Reading a nanobody interface through its mutations

The target was a DUF5071 domain-containing protein from Spirochaetota, possibly a single domain of it: MELSKNEYPFYKPILKDLFEWIQDINWPVARYIVPLLIKSGKDVLPIVKEILDSTDDVWKYWTLTCVISEMPPDILKGLEPDLLRIKNNPTTSEIMEELPQIALELLEKI

The starting binder was a nanobody of 126 residues: QVQLVESGGGLVQAGGSLRLSCAVSGRPFITKTMGWFRQAPGKEREFVAGINWDGSTTYVADSAKGRFTISRDNAKNSVYLQMDSLKPEDTALYYCAARELSPTRYMDVEILYKYWGQGTQVTVSS

Predicted starting complex, target first:
Amino acid sequence: MELSKNEYPFYKPILKDLFEWIQDINWPVARYIVPLLIKSGKDVLPIVKEILDSTDDVWKYWTLTCVISEMPPDILKGLEPDLLRIKNNPTTSEIMEELPQIALELLEKI
Amino acid sequence: QVQLVESGGGLVQAGGSLRLSCAVSGRPFITKTMGWFRQAPGKEREFVAGINWDGSTTYVADSAKGRFTISRDNAKNSVYLQMDSLKPEDTALYYCAARELSPTRYMDVEILYKYWGQGTQVTVSS
């Protein structure tokens, strides 16, 4: 992939596929993918909402801590309902992954 | 913005001790999970030790367990790494690092650390 083709928005069509590469943050490629996701700005929001509705709570952890935590408050505000659900009505597995504390801290940044 | 400044490195004989310090300034300040990493020449940076916001939970890498102790003094905005029984393989540039968020899972995962110091050199002679 050419360097100019790695600039947003050239990878927007594969943005969902890029999020799948951070399901396991220990994969060597993940450290190169995370900056691309951050640079995508608000276009990540529909995909992040799908991840937060999934049952892969570790994927939620990486998504929130590695990508969403780097976003400005106006983008975080787009996730406010999803973050409130995790803070106030978490599943047992989400509690074990410390997701409610992450959600609380992200909400404080809005 | 957060700024981390390490100090306390130097040259020491095998079996000796050093105490590293990390002064933290800026906002958010030292209320987050903090860690120490190290990088030897030609090697990837590796986790050494981590500590949560109030010091109640610590985690030390297997290579340093029993020899290194991480601590913090939030009144001084500082984090410390006490290194005892030093070995030549401990020779590395040591970095202090801080997370953006406070949860304590996965302390050894480098990508979670957003703020980094410049590093302090530790050299252990045989």

The site was mostly helical. Target residues Y61, W62, T65, S69, I102 and L106 offered surface for packing, alongside the charged E70, E97, E98, E105 and K109. The nanobody met them with its CDR3 loop. Numbering runs sequentially along each chain, without an antibody scheme. All structures and binding effects here came from computation, not from measurement. Each trial was compared with the working design, the best found up to that point.

Trial 1 made L101R, and the variant was expected to be a much weaker binder. The leucine had packed against target T65, S69 and L106, whereas arginine left no reliable pose. A long, charged side chain probably suited this uncharged patch poorly.

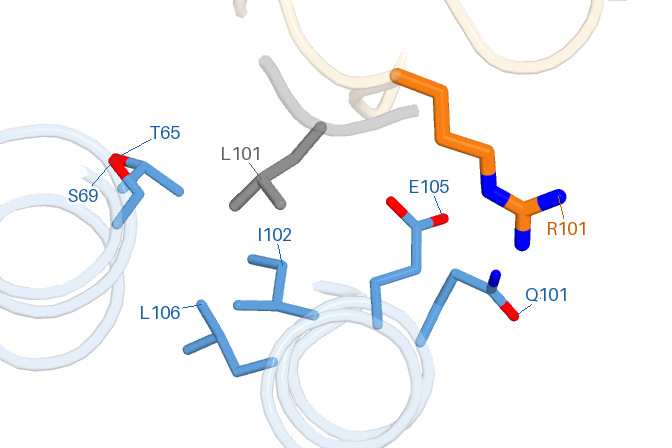
L101R near target T65, S69 and L106, laid onto the earlier pose, with the old side chain gray, the new one orange and target residues blue. These views use one predicted model apiece and draw its polar contacts as dashes; the description keeps to bonds found in a majority of the models.

Trial 2, Y106D, gave a predicted weaker binder. The tyrosine had rested on target Y61 and W62 and hydrogen-bonded to target E97. Aspartate, which could not be placed with confidence, lacked the ring and may also have been repelled by that glutamate.

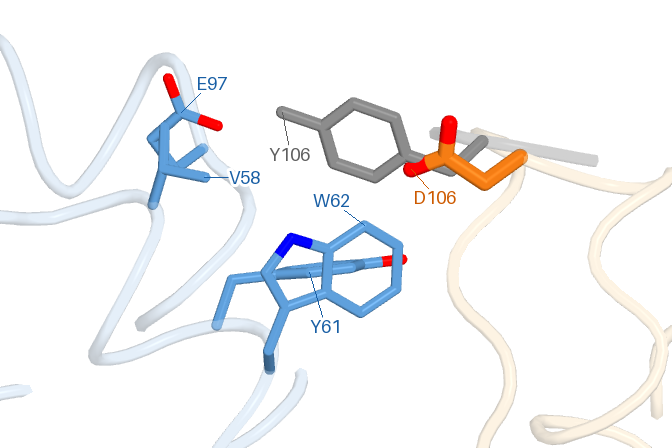
Y106D with target Y61, W62 and E97.

With K114R in trial 3, expected binding was about the same. Arginine packed against target E70 and formed a salt bridge with it, just as lysine had. Either positive side chain apparently served, and the working design kept lysine.

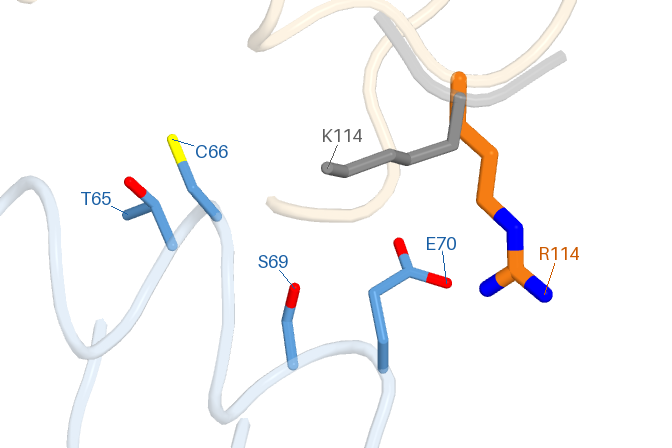
K114R with target S69 and E70.

Trial 4 tried Y106N, which was expected to bind more weakly. No dependable pose replaced the tyrosine's contacts with target Y61, W62 and E97. Since asparagine is neutral, charge alone seemed insufficient to explain the aspartate result, and the missing ring was the likelier common cause.

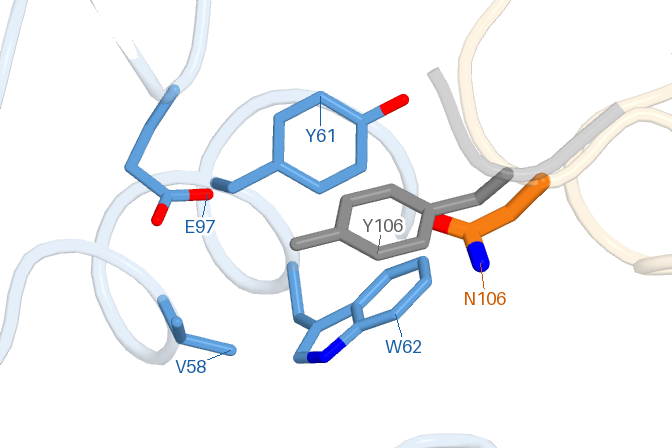
Y106N with target Y61, W62 and E97.

In trial 5, S102N left predicted binding essentially unchanged. Serine had hydrogen-bonded to target E105 through both backbone and side chain, and asparagine kept only the backbone bond. Binder L101 gained contact with that glutamate, while binder P103 lost contact with target Q101. The side-chain bond looked dispensable, although serine stayed.

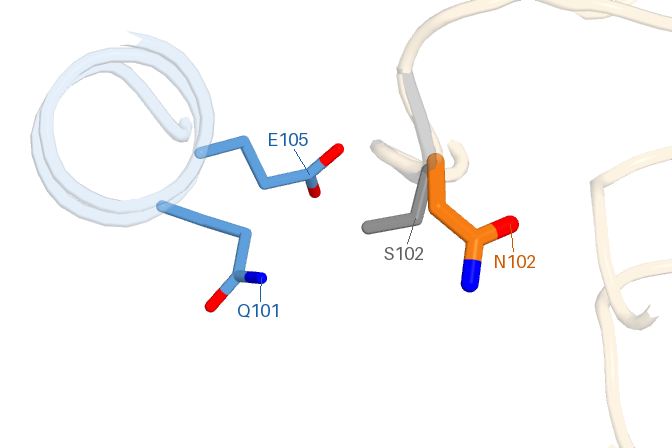
S102N with target Q101 and E105.

Trial 6 combined T104W and I111P, and a far weaker binder was predicted. The threonine had hydrogen-bonded to target E98, and the isoleucine had packed on target I25, R31 and V34. The variant had no credible pose. Tryptophan's bulk or proline's backbone constraint could have been responsible.

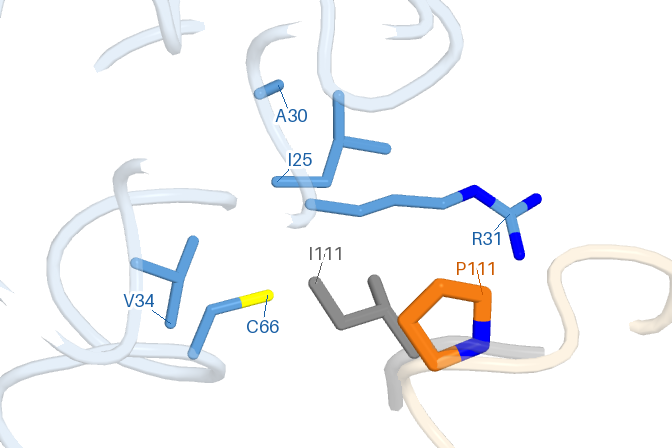
I111P with target I25, R31 and V34.

Trial 7 introduced L101F and was expected to yield a stronger binder. Phenylalanine kept leucine's contacts with target T65, S69 and L106 and also reached target I102 and E105. The broad ring probably covered the patch more fully. Elsewhere, binder E100 came close to the like-charged target E70, and binder K114 stopped packing on it. L101F entered the working design.

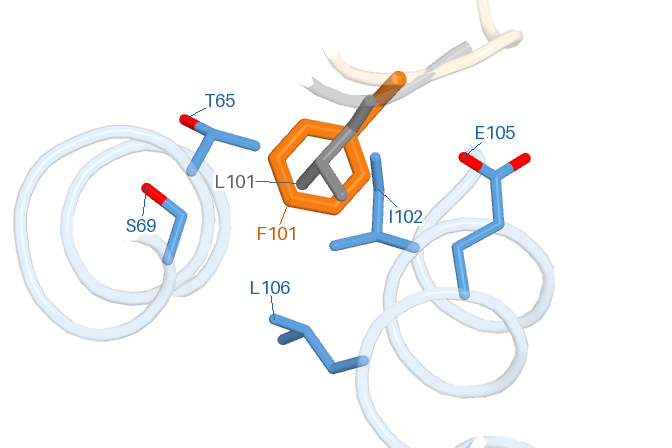
L101F with target T65, S69, I102, E105 and L106.

E100D, in trial 8, made no appreciable difference to expected binding. The shorter acid kept the salt bridge to target K109 and avoided the close approach to target E70, but binder R99 lost a hydrogen bond to target Y61. These effects may have offset each other, and glutamate was retained.

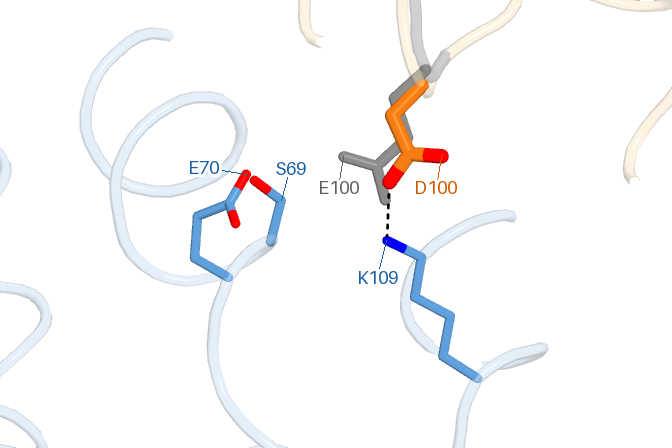
E100D with target E70 and K109.

Trial 9 paired R105W with I111R, for a variant expected to bind far more weakly. The original arginine had formed a salt bridge with target E97 and a backbone hydrogen bond with target E98, while the isoleucine had touched target I25. No trustworthy pose remained. Removing a complementary charge and placing a charge on a nonpolar contact were both plausible causes.

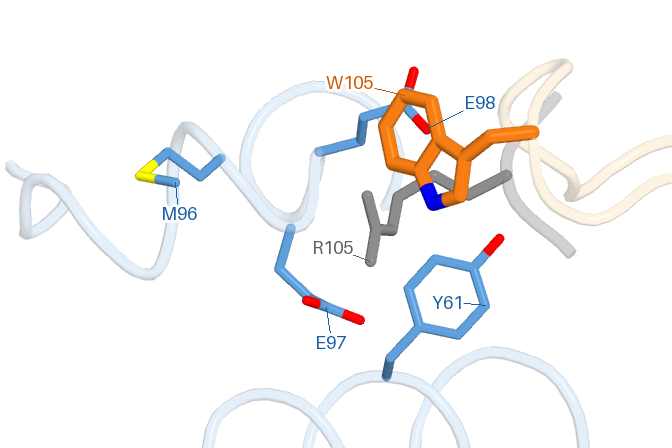
R105W, laid onto the earlier pose, with target Y61, E97 and E98.

In trial 10, F101S with Y106L produced a much weaker predicted binder. The binder gave up the ring lying across target T65, I102 and L106 and the ring against target Y61 and W62, and its placement became uncertain. Lost packing was the likely reason, though the two mutations' shares could not be separated.

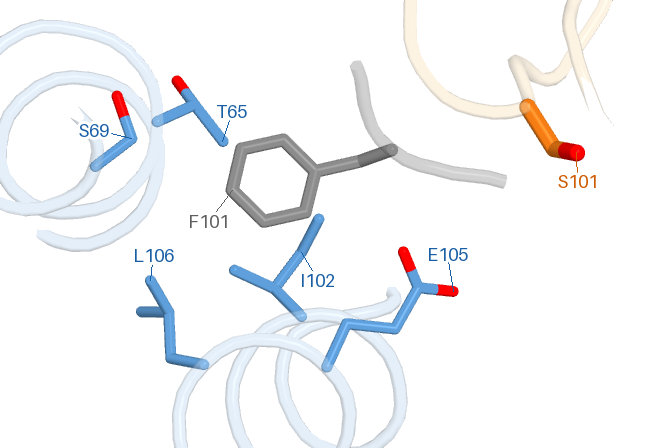
F101S, laid onto the earlier pose, with target T65, I102 and L106.

Trial 11 made L112I and K114N, and expected binding fell sharply. The leucine had packed on target Y61 and W62, while the lysine by then only grazed target E70. The variant lacked a reliable pose. Isoleucine branches closer to the backbone and may have fitted badly, but the lost positive charge could also have mattered.

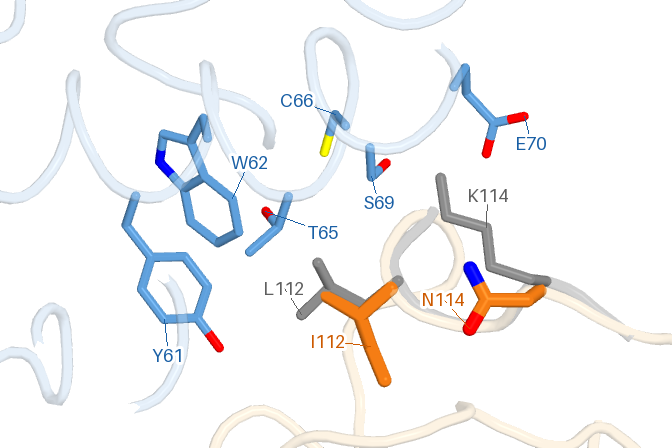
L112I and K114N, laid onto the earlier pose, with target Y61, W62 and E70.

F101T, the mutation in trial 12, was expected to make a far weaker binder. Phenylalanine's broad contact, from target T65 to L106, gave way to an unsettled pose. Threonine was probably too small and polar to cover that surface.

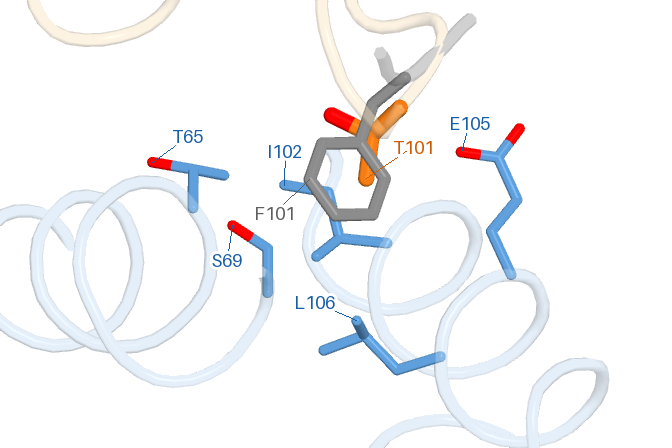
F101T with target T65, I102 and L106.

Trial 13 joined E100D to F101Y, and the prediction was a weaker binder. Aspartate kept the salt bridge to target K109, this time remaining near target E70, on which binder K114 packed again. Tyrosine hydrogen-bonded to target K109 but lost phenylalanine's contacts with target T65 and I102. Because E100D alone had been neutral, tyrosine was the likelier cause, its hydroxyl perhaps drawing the ring out of place.

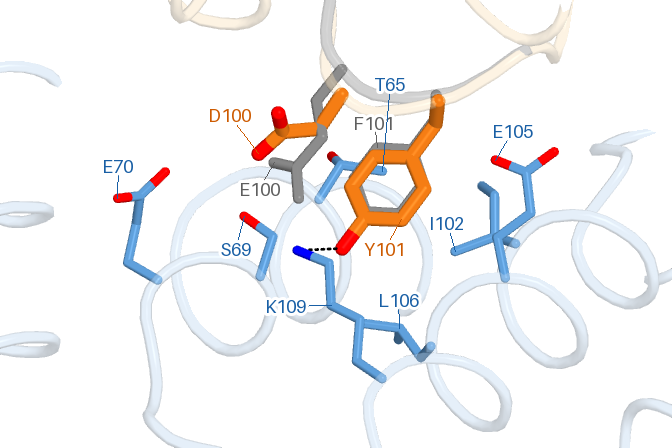
F101Y and E100D with target T65, E70, I102 and K109.

Trial 14 tested S102P, which was expected to be a much weaker binder. Serine's hydrogen bonds to target E105 had no counterpart, as no convincing pose emerged. Proline lacks a backbone NH and restricts the loop's shape. Together with the tolerated asparagine, this suggested that the backbone mattered more here than the side chain.

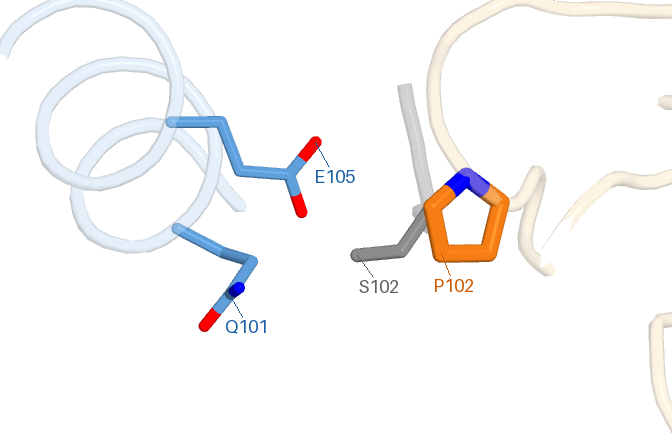
S102P, laid onto the earlier pose, with target Q101 and E105.

For V109M in trial 15, predicted binding held roughly level. Methionine kept valine's contact with target W62 and extended to target I25 and N26, while binder R99 lost its hydrogen bond to target Y61. The added reach brought no evident net benefit, and the mutation was not kept.

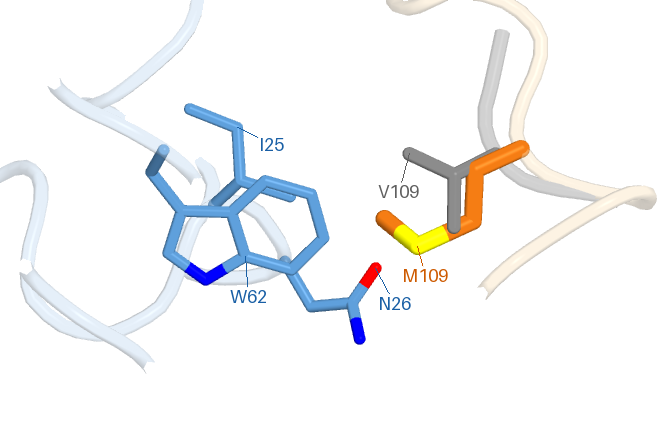
V109M with target I25, N26 and W62.

Trial 16 combined R105K and V109T, and the result was expected to be a stronger binder. Lysine preserved arginine's salt bridge to target E97 and backbone hydrogen bond to target E98. It added a backbone bond to target Y61 but no longer packed on target E98. Threonine touched target W62 as valine had. The new bond may have helped, although neither mutation was tested alone. Both joined the working design.

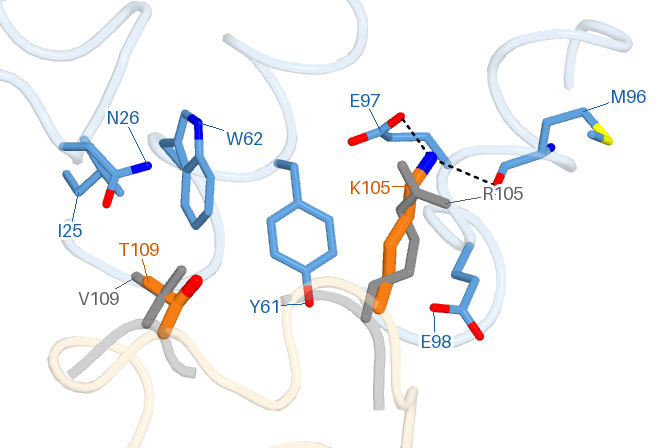
R105K and V109T with target Y61, W62, E97 and E98.

Trial 17 made I30S in CDR1, with little change in expected binding. Neither isoleucine nor serine contacted the target consistently, which probably explained the indifference. Isoleucine remained.

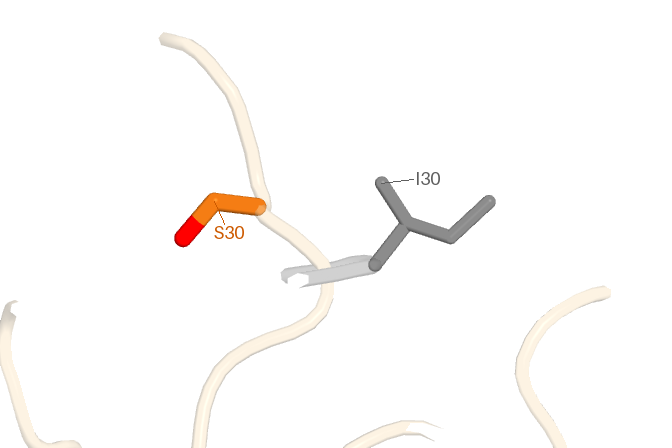
I30S, with no target residue close enough to be drawn.

With P103S, trial 18 gave a predicted stronger binder. Proline had packed on target E98, Q101 and I102. Serine instead lay against target Y61 and hydrogen-bonded to both it and target E98. Binder T104 gained a hydrogen bond to target E98, while binder K105 lost its backbone bond there and packed on target Y61. A small polar residue with a freer backbone probably suited these partners better. P103S was carried into the working design.

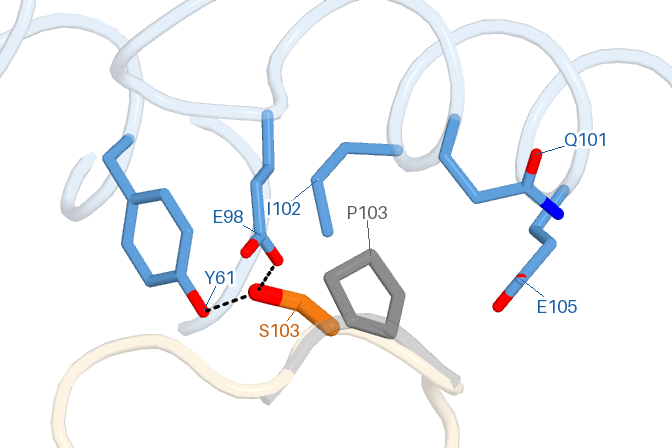
P103S with target Y61, E98, Q101 and I102.

Trial 19 made the reversion F101L, and a far weaker binder was expected. Of phenylalanine's contacts, leucine held only target T65. Binder K32 also lost a salt bridge to target E105. Binder S103 and I111 picked up target I102 and R31, respectively, and binder E100 moved away from target E70, but these shifts apparently could not replace the ring's coverage. Phenylalanine stayed.

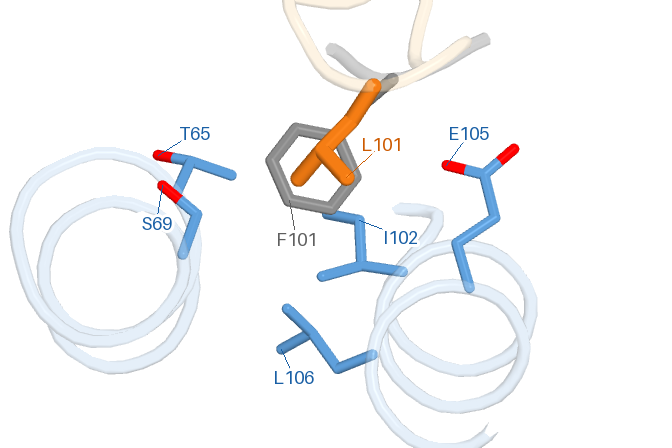
F101L with target T65, S69, I102, E105 and L106.

The best design overall came from trial 18 and carried L101F, P103S, R105K and V109T. It had a confidently modelled interface and was expected to be a much stronger binder than the starting nanobody.

Its sequence was: QVQLVESGGGLVQAGGSLRLSCAVSGRPFITKTMGWFRQAPGKEREFVAGINWDGSTTYVADSAKGRFTISRDNAKNSVYLQMDSLKPEDTALYYCAAREFSSTKYMDTEILYKYWGQGTQVTVSS

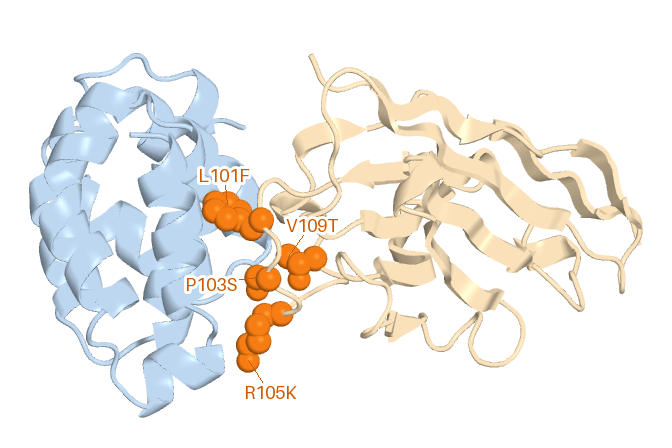
The whole final complex, with the target pale blue, the binder pale orange and the side chains that differ from the start as orange spheres.

For this target, the predictions favored an interface carried by CDR3 and anchored by aromatic rings. Binder position 101 did best with phenylalanine across target T65, S69, I102, E105 and L106, and position 106 with tyrosine against target Y61, W62 and E97. Between them, the predictions favored a backbone at binder 102 able to hydrogen-bond to target E105, and serine at binder 103 for target Y61 and E98. The best design also had binder T104 facing target E98, binder K105 facing target E97 and an acid at binder 100 facing target K109. Binder T109, I111 and L112 supplied further packing, though the needs of 111 and 112 were never isolated, and position 109 accepted several side chains.

The predictions argued against small, charged or hydroxyl-bearing replacements at binder 101, short polar ones at 106, and proline at 102.